User: The target is a CULT domain-containing protein from Labilithrix, possibly just one domain of it, and the binder is a nanobody.

Target sequence: MDARTPERPSSSEAESDTRASEEPWVRCADCSAEIAPVAAAISVNGAHLHEFVNPSAITFVVRCFAQAPGAVGVGERSTTWTWFPGFAWEIELCRRCAAHVGWSFHGVSVFYGLIRDRLV

Starting nanobody: QVQLQESGGGLVQAGGSLRLSCAASGSVSNIVIMGWYRQAPGKQRELVAAITSGGDIDYANSVKGRFTISRDNAANTVYLQMNSLKPEDTAVYYCNVVQQLEFGGVRHYWGQGTQVTVSS

Predicted complex (target, then binder):
Amino acid sequence: MDARTPERPSSSEAESDTRASEEPWVRCADCSAEIAPVAAAISVNGAHLHEFVNPSAITFVVRCFAQAPGAVGVGERSTTWTWFPGFAWEIELCRRCAAHVGWSFHGVSVFYGLIRDRLV
Amino acid sequence: QVQLQESGGGLVQAGGSLRLSCAASGSVSNIVIMGWYRQAPGKQRELVAAITSGGDIDYANSVKGRFTISRDNAANTVYLQMNSLKPEDTAVYYCNVVQQLEFGGVRHYWGQGTQVTVSS
């Protein structure tokens, strides 16, 4: 997995989001269903936001969350080409519309990498 | 790729029952969700019911207790048993199939739609 972690302060990002969004949820871009609480945002490996390229050369910008109750995990868990060493990924779809919203990562803990462009 | 054949729609009196079927054919490996969505005139398409390959089921609140989704994995076929039908269930019903791709992507397939009309 070839990944670069953007280096930027969480407080700058949180300050902007707080003023522009009193919404307690990040939502599915396709159907507006609640996906994850804003308060569930976390940093993994020192960053909340990560840019990854998969083996098909598709770039994803993902946001990390401790929980994503509006998503459902599907398919088999896999460590193949995982972006987070020590974690197996599982596809996460919006529970309401089945849009691909990201992956859950399962290792010593569980967290969610949600695709920024798929959230509003 | 995947082709979907829907059947079972029609006209029924309120209180009646219908059973919808959707058979997937073609390259049907790694189907991770099969489900039903509906769209009434002037409204957005909404989830009715979905079932994962692992057997997890979601229903819209408006159909819980009246509709039952089931899946025949060997036949790659999903069914929707619709009981106690109401005029507000009138809509075009669309089969949806979600296929897992290599490297953690997904592809969606949609049926052509089948009309369900519930008269009072």
């Amino acid at each position: 997995m070839d990944a670069r972690t953007p280096e930027r302060p969480s407080s700058s990002e949180a300050e902007s989001d707080t003023r522009a969004s009193e919404e307690p949820w990040v939502r599915c871009a396709d159907c507006s269903a609640e996906i994850a609480p804003v308060a569930a945002a976390i940093s993994v490996n020192g960053a909340h936001l990560h840019e990854f390229v998969n083996p098909s050369a598709i770039t994803f910008v993902v946001r990390c969350f401790a929980q994503a109750p509006g998503a459902v995990g599907v398919g088999e868990r896999s460590t193949t080409w995982t972006w987070f060493p020590g974690f197996a990924w599982e596809i996460e779809l919006c529970r309401r519309c089945a849009a691909h919203v990201g992956w859950s990562f399962h290792g010593v803990s569980v967290f969610y990498g949600l695709i920024r462009d798929r959230l509003v | 790729q995947v082709q979907l054949q829907e059947s079972g729609g029609g006209l029924v009196q309120a209180g009646g029952s219908l059973r919808l079927s959707c058979a997937a054919s073609g390259s049907v490996s790694n189907i991770v969700i099969m489900g039903w969505y509906r769209q009434a005139p002037g409204k957005q398409r909404e989830l009715v019911a979905a079932i994962t390959s692992g057997g997890d089921i979601d229903y819209a609140n408006s159909v819980k207790g009246r509709f039952t989704i089931s899946r025949d994995n060997a036949a790659n076929t999903v069914y929707l048993q619709m009981n106690s039908l109401k005029p507000e269930d009138t809509a075009v019903y669309y089969c949806n199939v979600v296929q897992q791709l290599e490297f953690g992507g997904v592809r969606h397939y949609w049926g052509q739609g089948t009309q369900v009309t519930v008269s009072s």

Where do they meet?

Model: The target's site includes hydrophobic strand residues such as F60, V74, I91, L93 and W103, plus loops carrying P55, W81 and R95 to H100. The nanobody, numbered sequentially, uses all three CDRs and some framework, with its D58 forming a salt bridge to target R95. All structures and binding outcomes here are predictions, with no measurements behind them.

User: Taking each nanobody mutant against the running best, is binding lost with T52K?

Model: No, a gain is predicted, and this mutant becomes the running best. In CDR2, threonine rests against target V74, whereas lysine hydrogen-bonds to the backbone of target G73. Its length probably brings a donor within reach of that strand, although neighboring contacts also shift.

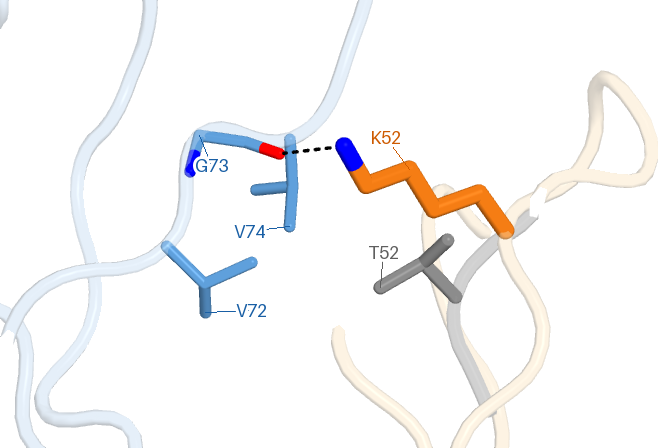
T52K near target V72, G73 and V74, with the old side chain gray, the new one orange and target residues blue. Only one of the repeated predictions is pictured each time, with dashes for its possible hydrogen bonds; the discussion ignores those that don't recur across predictions.

User: Does G104L+H108M bind less well than the running best?

Model: Yes, far less well in the prediction, with no reliable docking. In CDR3, G104 makes a backbone hydrogen bond to target W103, while H108 bonds to the backbone of target A98. Leucine may crowd the loop and methionine may forfeit a polar contact, but their effects can't be separated.

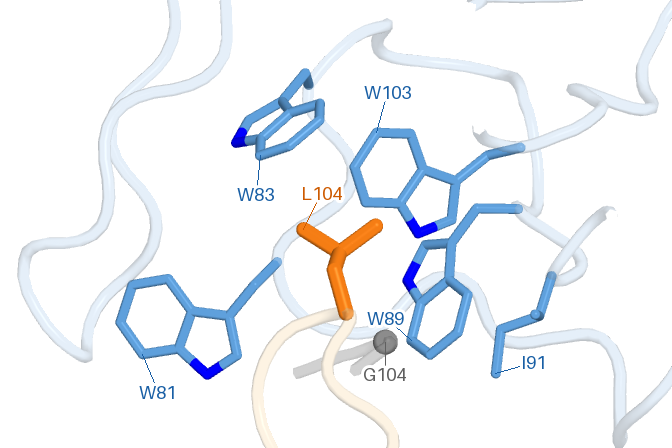
G104L beside target W81, W83, W89, I91 and W103.

User: Is binding diminished with E102P?

Model: Yes, it is predicted to be diminished. Neither residue at this CDR3 position keeps steady contact with the target, so direct contacts don't explain it. Nanobody Y37 loses touch with target A98, and proline may be restricting the loop's shape.

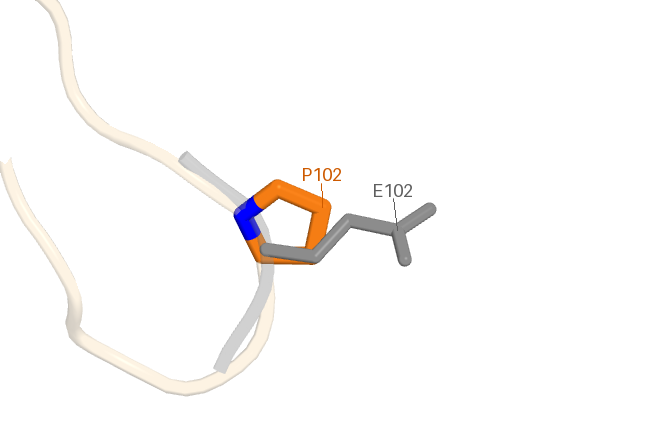
E102P, with no target residue close enough to draw.

User: Is V106N likely to be harmful?

Model: Yes, likely very harmful, and the model finds no convincing complex. This CDR3 valine nestles against target I91 and H100. Asparagine is similar in size but polar, and probably pays for burying its amide beside the isoleucine.

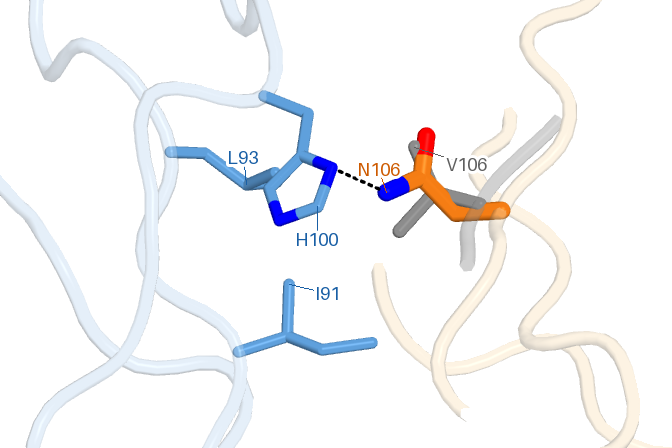
V106N among target I91, L93 and H100.

User: Is binding lost with F103A?

Model: Yes, predicted binding declines sharply. The CDR3 phenylalanine lies against target P55 and W81, while alanine only grazes target N54, P55 and S56. Framework contacts with target R96 also go. Proline and tryptophan both favor aromatic partners, and a methyl group seems a poor substitute.

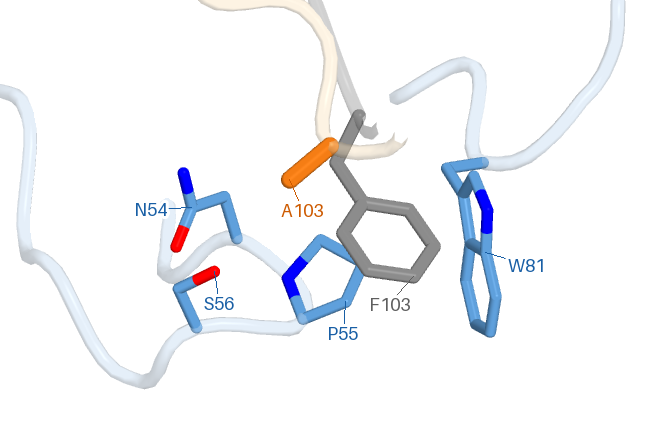
F103A beside target N54, P55, S56 and W81.

User: Does G104F bind less well than the running best?

Model: Yes, it is predicted to bind far less well. Phenylalanine keeps the backbone bond to target W103 and adds contacts with target P55, W81, W83, W89 and W103, so the contacts don't explain the drop. Perhaps the loop needs glycine's backbone freedom, or fits the ring only under strain.

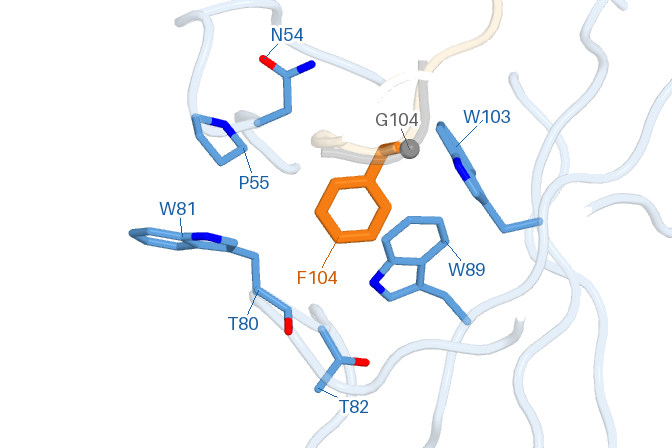
G104F amid target residues including P55, W81, W89 and W103.

User: Is binding diminished with V32Y?

Model: Yes, greatly diminished in the prediction, with no dependable binding position. This CDR1 valine sits against target V74 and G75. Such a close approach to the target's backbone may leave no room for tyrosine.

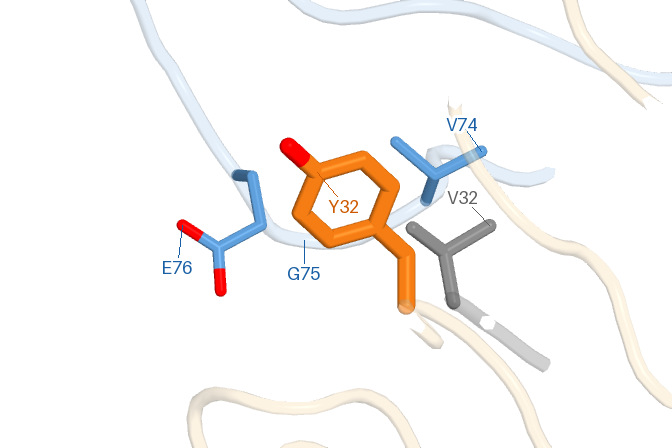
V32Y next to target V74, G75 and E76.

User: Is V106A likely to be harmful?

Model: Yes, likely very harmful. Alanine still touches target I91 and H100, and nanobody K52 and Q100 even gain contacts, so the contact pattern hides the cause. Alanine presumably fills the space less completely. Together with V106N, this suggests the position needs both bulk and hydrophobicity.

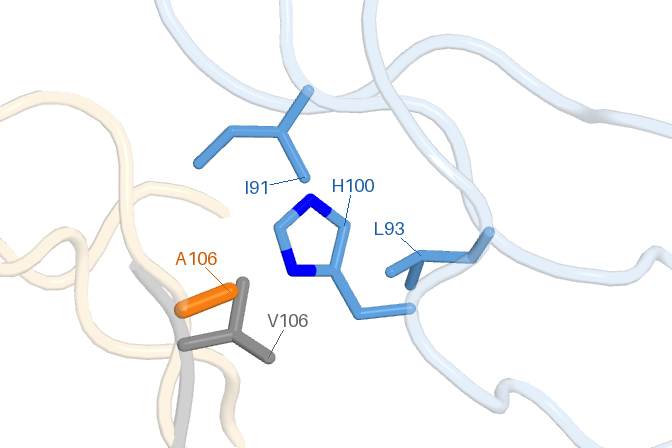
V106A among target I91, L93 and H100.

User: Is binding lost with G105L?

Model: No, predicted binding rises, and G105L joins T52K in the running best. This CDR3 glycine only brushes target I91 and H100, while leucine reaches target F60. Nanobody F103 also picks up target S56, and V106 picks up target L93. Leucine probably covers hydrophobic surface that glycine leaves unused.

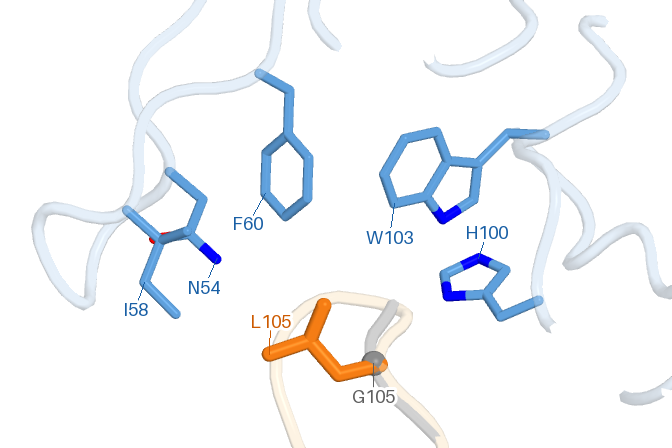
G105L near target N54, I58, F60, H100 and W103.

User: Does F103Y+H108Q bind less well than the running best?

Model: No, about as well by prediction, so the running best stays. Tyrosine keeps target P55 and W81 but drops S56. Glutamine keeps the hydrogen bond to target A98's backbone but drops A99. Each seems to preserve the essential chemistry, a ring and a donor respectively, though opposing effects could cancel.

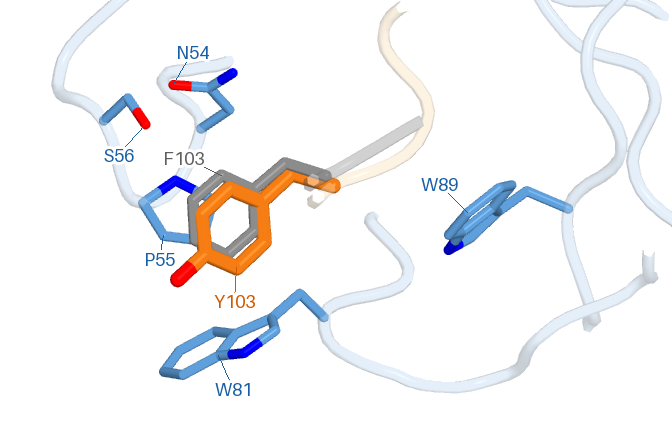
F103Y beside target N54, P55, S56, W81 and W89.

User: Is binding diminished with N96S+V106Q?

Model: Yes, it is expected to be greatly diminished, and the complex can't be modelled with confidence. Nanobody N96, in CDR3, only skims target A98, whereas V106 now contacts target I91, L93 and H100. A polar amide at 106 is the likelier culprit, given V106N, but N96S may contribute.

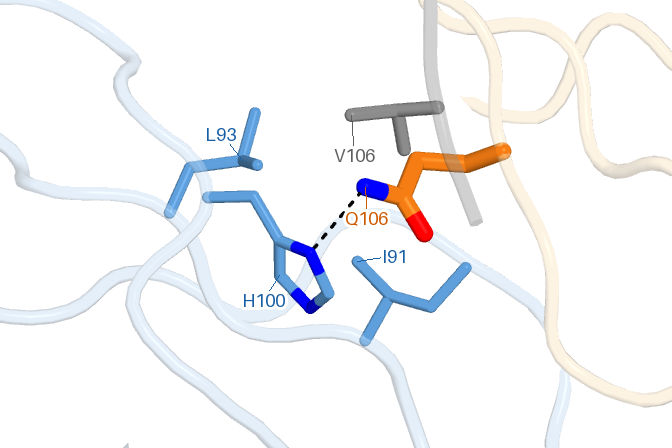
V106Q among target I91, L93 and H100.

User: Is K52N likely to be harmful?

Model: Yes, likely very harmful. Asparagine loses lysine's hydrogen bond to target G73 and makes only glancing contact there. Nanobody Y37 and L47 also lose contacts with target R96. Like threonine, asparagine can donate hydrogen bonds but may be too short to make this one.

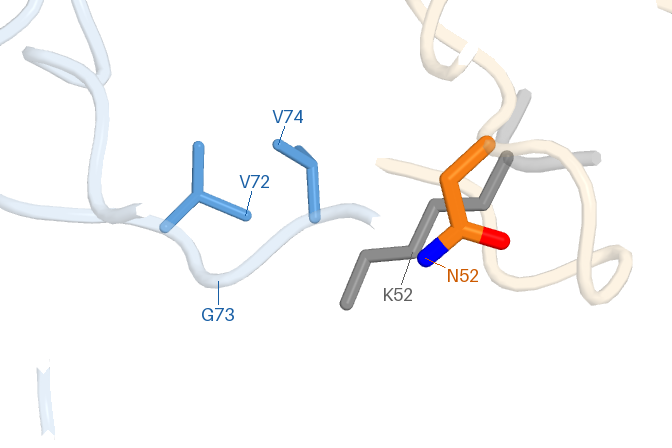
K52N near target V72, G73 and V74.

User: Is binding lost with L105T?

Model: Yes, predicted binding declines. Leucine's contact with target F60 gives way to faint brushes with target N54, F60, I91 and H100, and nanobody F103 loses target S56. Shorter and more polar, threonine apparently can't cover the same surface.

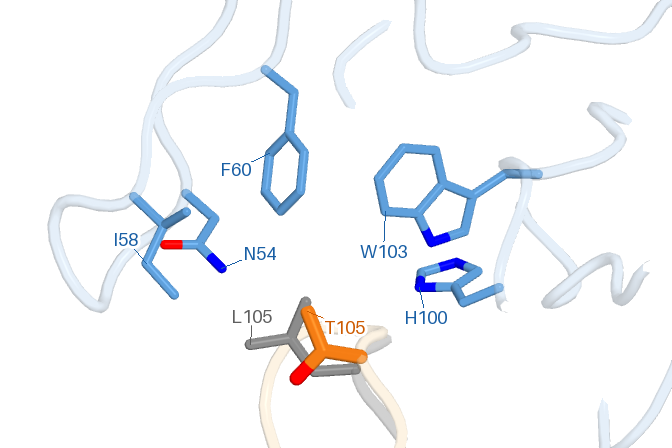
L105T near target N54, I58, F60, H100 and W103.

User: Does G104D+L105I bind less well than the running best?

Model: Yes, far less well, as modelled. Aspartate hydrogen-bonds to target N54 and touches target F60, but the backbone bond to target W103 disappears. Isoleucine makes no lasting contact, and nanobody F103 loses target P55. The loop seems to shift, whether through charge at 104, branching near the backbone at 105, or both.

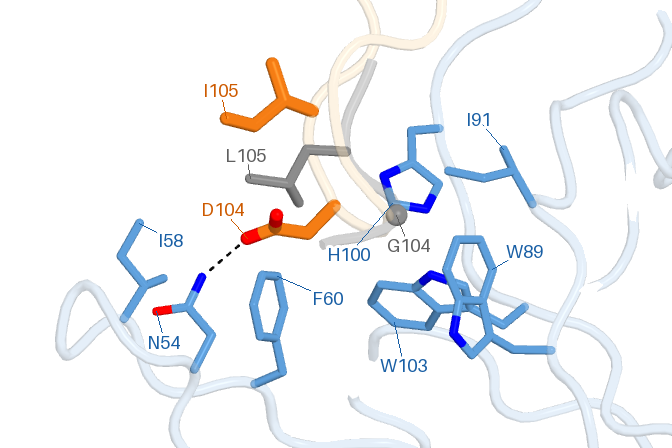
G104D+L105I amid target residues including N54, F60, I91 and W103.

User: Is binding diminished with L105P?

Model: Yes, predicted binding is severely diminished, with no trustworthy docked arrangement. Proline lacks the reach that takes leucine to target F60. It also constrains the backbone beside nanobody G104, which may disturb that residue's bond to target W103.

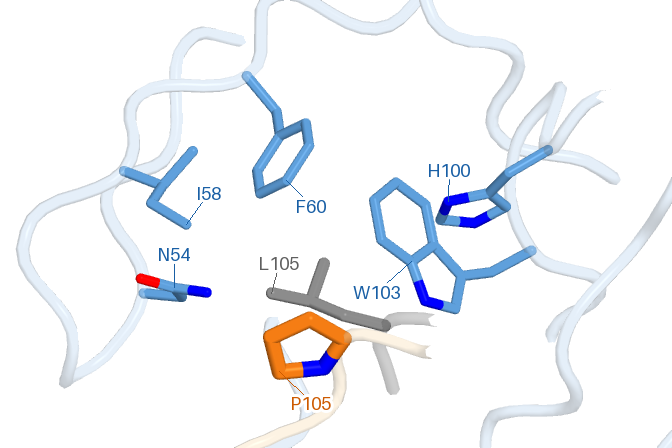
L105P near target N54, I58, F60, H100 and W103.

User: Is F103K likely to be harmful?

Model: Yes, likely very harmful. Lysine still lies along target P55 and S56 but loses W81. Alanine also misses that tryptophan, while tyrosine keeps it, which suggests that a ring meeting target W81 matters more than side-chain length.

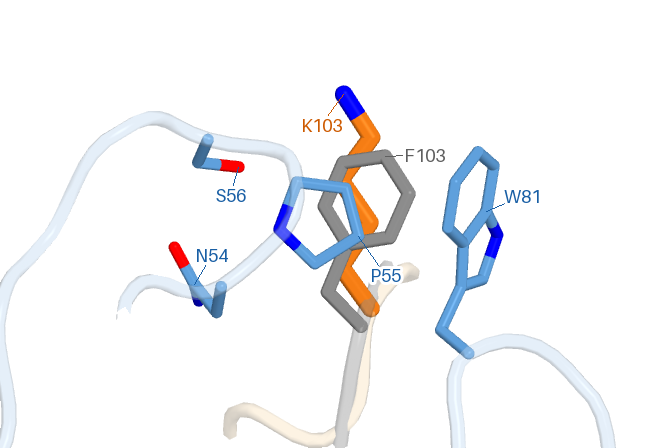
F103K beside target N54, P55, S56 and W81.

User: Is binding lost with I33Q+H108N?

Model: No, it's predicted to improve, and both mutations enter the running best. In CDR1, glutamine touches target V74 as isoleucine does. Asparagine keeps the bond to target A98's backbone while dropping A99, and nanobody Y37 regains target A98. These small shifts don't clearly explain the gain, and neither mutation can be credited alone.

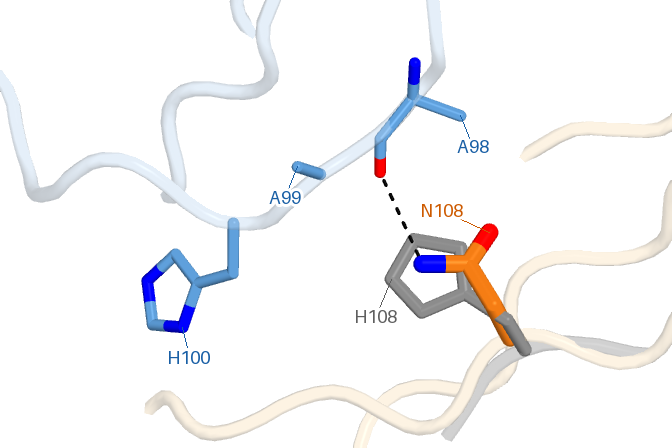
H108N beside target A98, A99 and H100.

User: Does V98A bind less well than the running best?

Model: No, it is predicted to bind about as well, and the running best keeps its valine. That CDR3 residue leans on target L93, which alanine scarcely reaches. This contact appears to contribute little, in contrast to the valine at nanobody position 106.

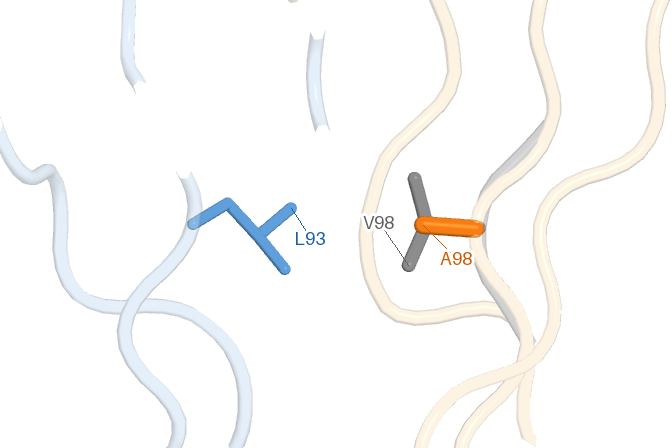
V98A next to target L93.

User: Is binding diminished with Q33T?

Model: Yes, diminished according to the prediction, so glutamine stays. Threonine hardly reaches target V74. Farther away, nanobody Q44 loses target C31, and nanobody Y59 loses its backbone bond to target R95. Isoleucine and glutamine both contact V74, so reach may matter more than polarity here.

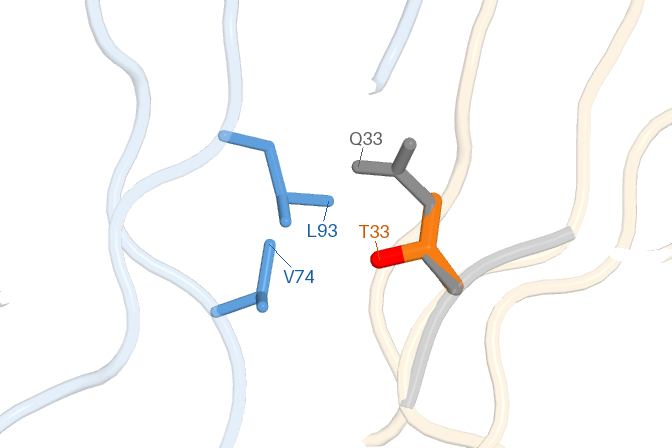
Q33T near target V74 and L93.

User: Which design comes out best overall?

Model: The one carrying I33Q+T52K+G105L+H108N. It is predicted to bind far better than the start, with a confidently modelled interface.

Final nanobody: QVQLQESGGGLVQAGGSLRLSCAASGSVSNIVQMGWYRQAPGKQRELVAAIKSGGDIDYANSVKGRFTISRDNAANTVYLQMNSLKPEDTAVYYCNVVQQLEFGLVRNYWGQGTQVTVSS

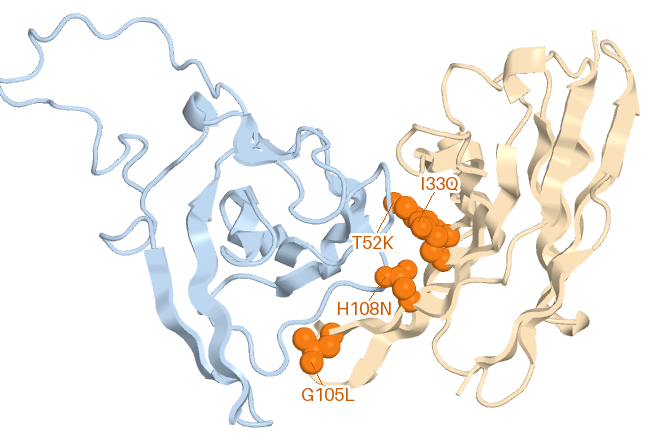
The whole final complex, with the target pale blue, the nanobody pale orange and side chains that differ from the start as orange spheres.

User: What does this target want from a binder?

Model: The predictions favor a closely fitted CDR3: an aromatic ring at 103 against target P55 and W81, glycine at 104 bonding to target W103, leucine at 105 against target F60, and valine at 106 against target I91 and H100. At 108, histidine, glutamine and asparagine can each bond to target A98's backbone.

Elsewhere on the nanobody, they favor lysine at 52 to reach target G73, a compact valine at 32, and enough length at 33 to meet target V74. Nanobody Y37, L47, D58 and Y59 hold the target's R95 to A98 stretch, though their importance is untested.

They disfavor proline at nanobody positions 102 and 105, threonine at 33 and 105, asparagine at 52, extra bulk at 32 or 104, losing the ring at 103, and a smaller or polar residue at 106. Extra contacts alone do not guarantee better predicted binding, as G104F shows.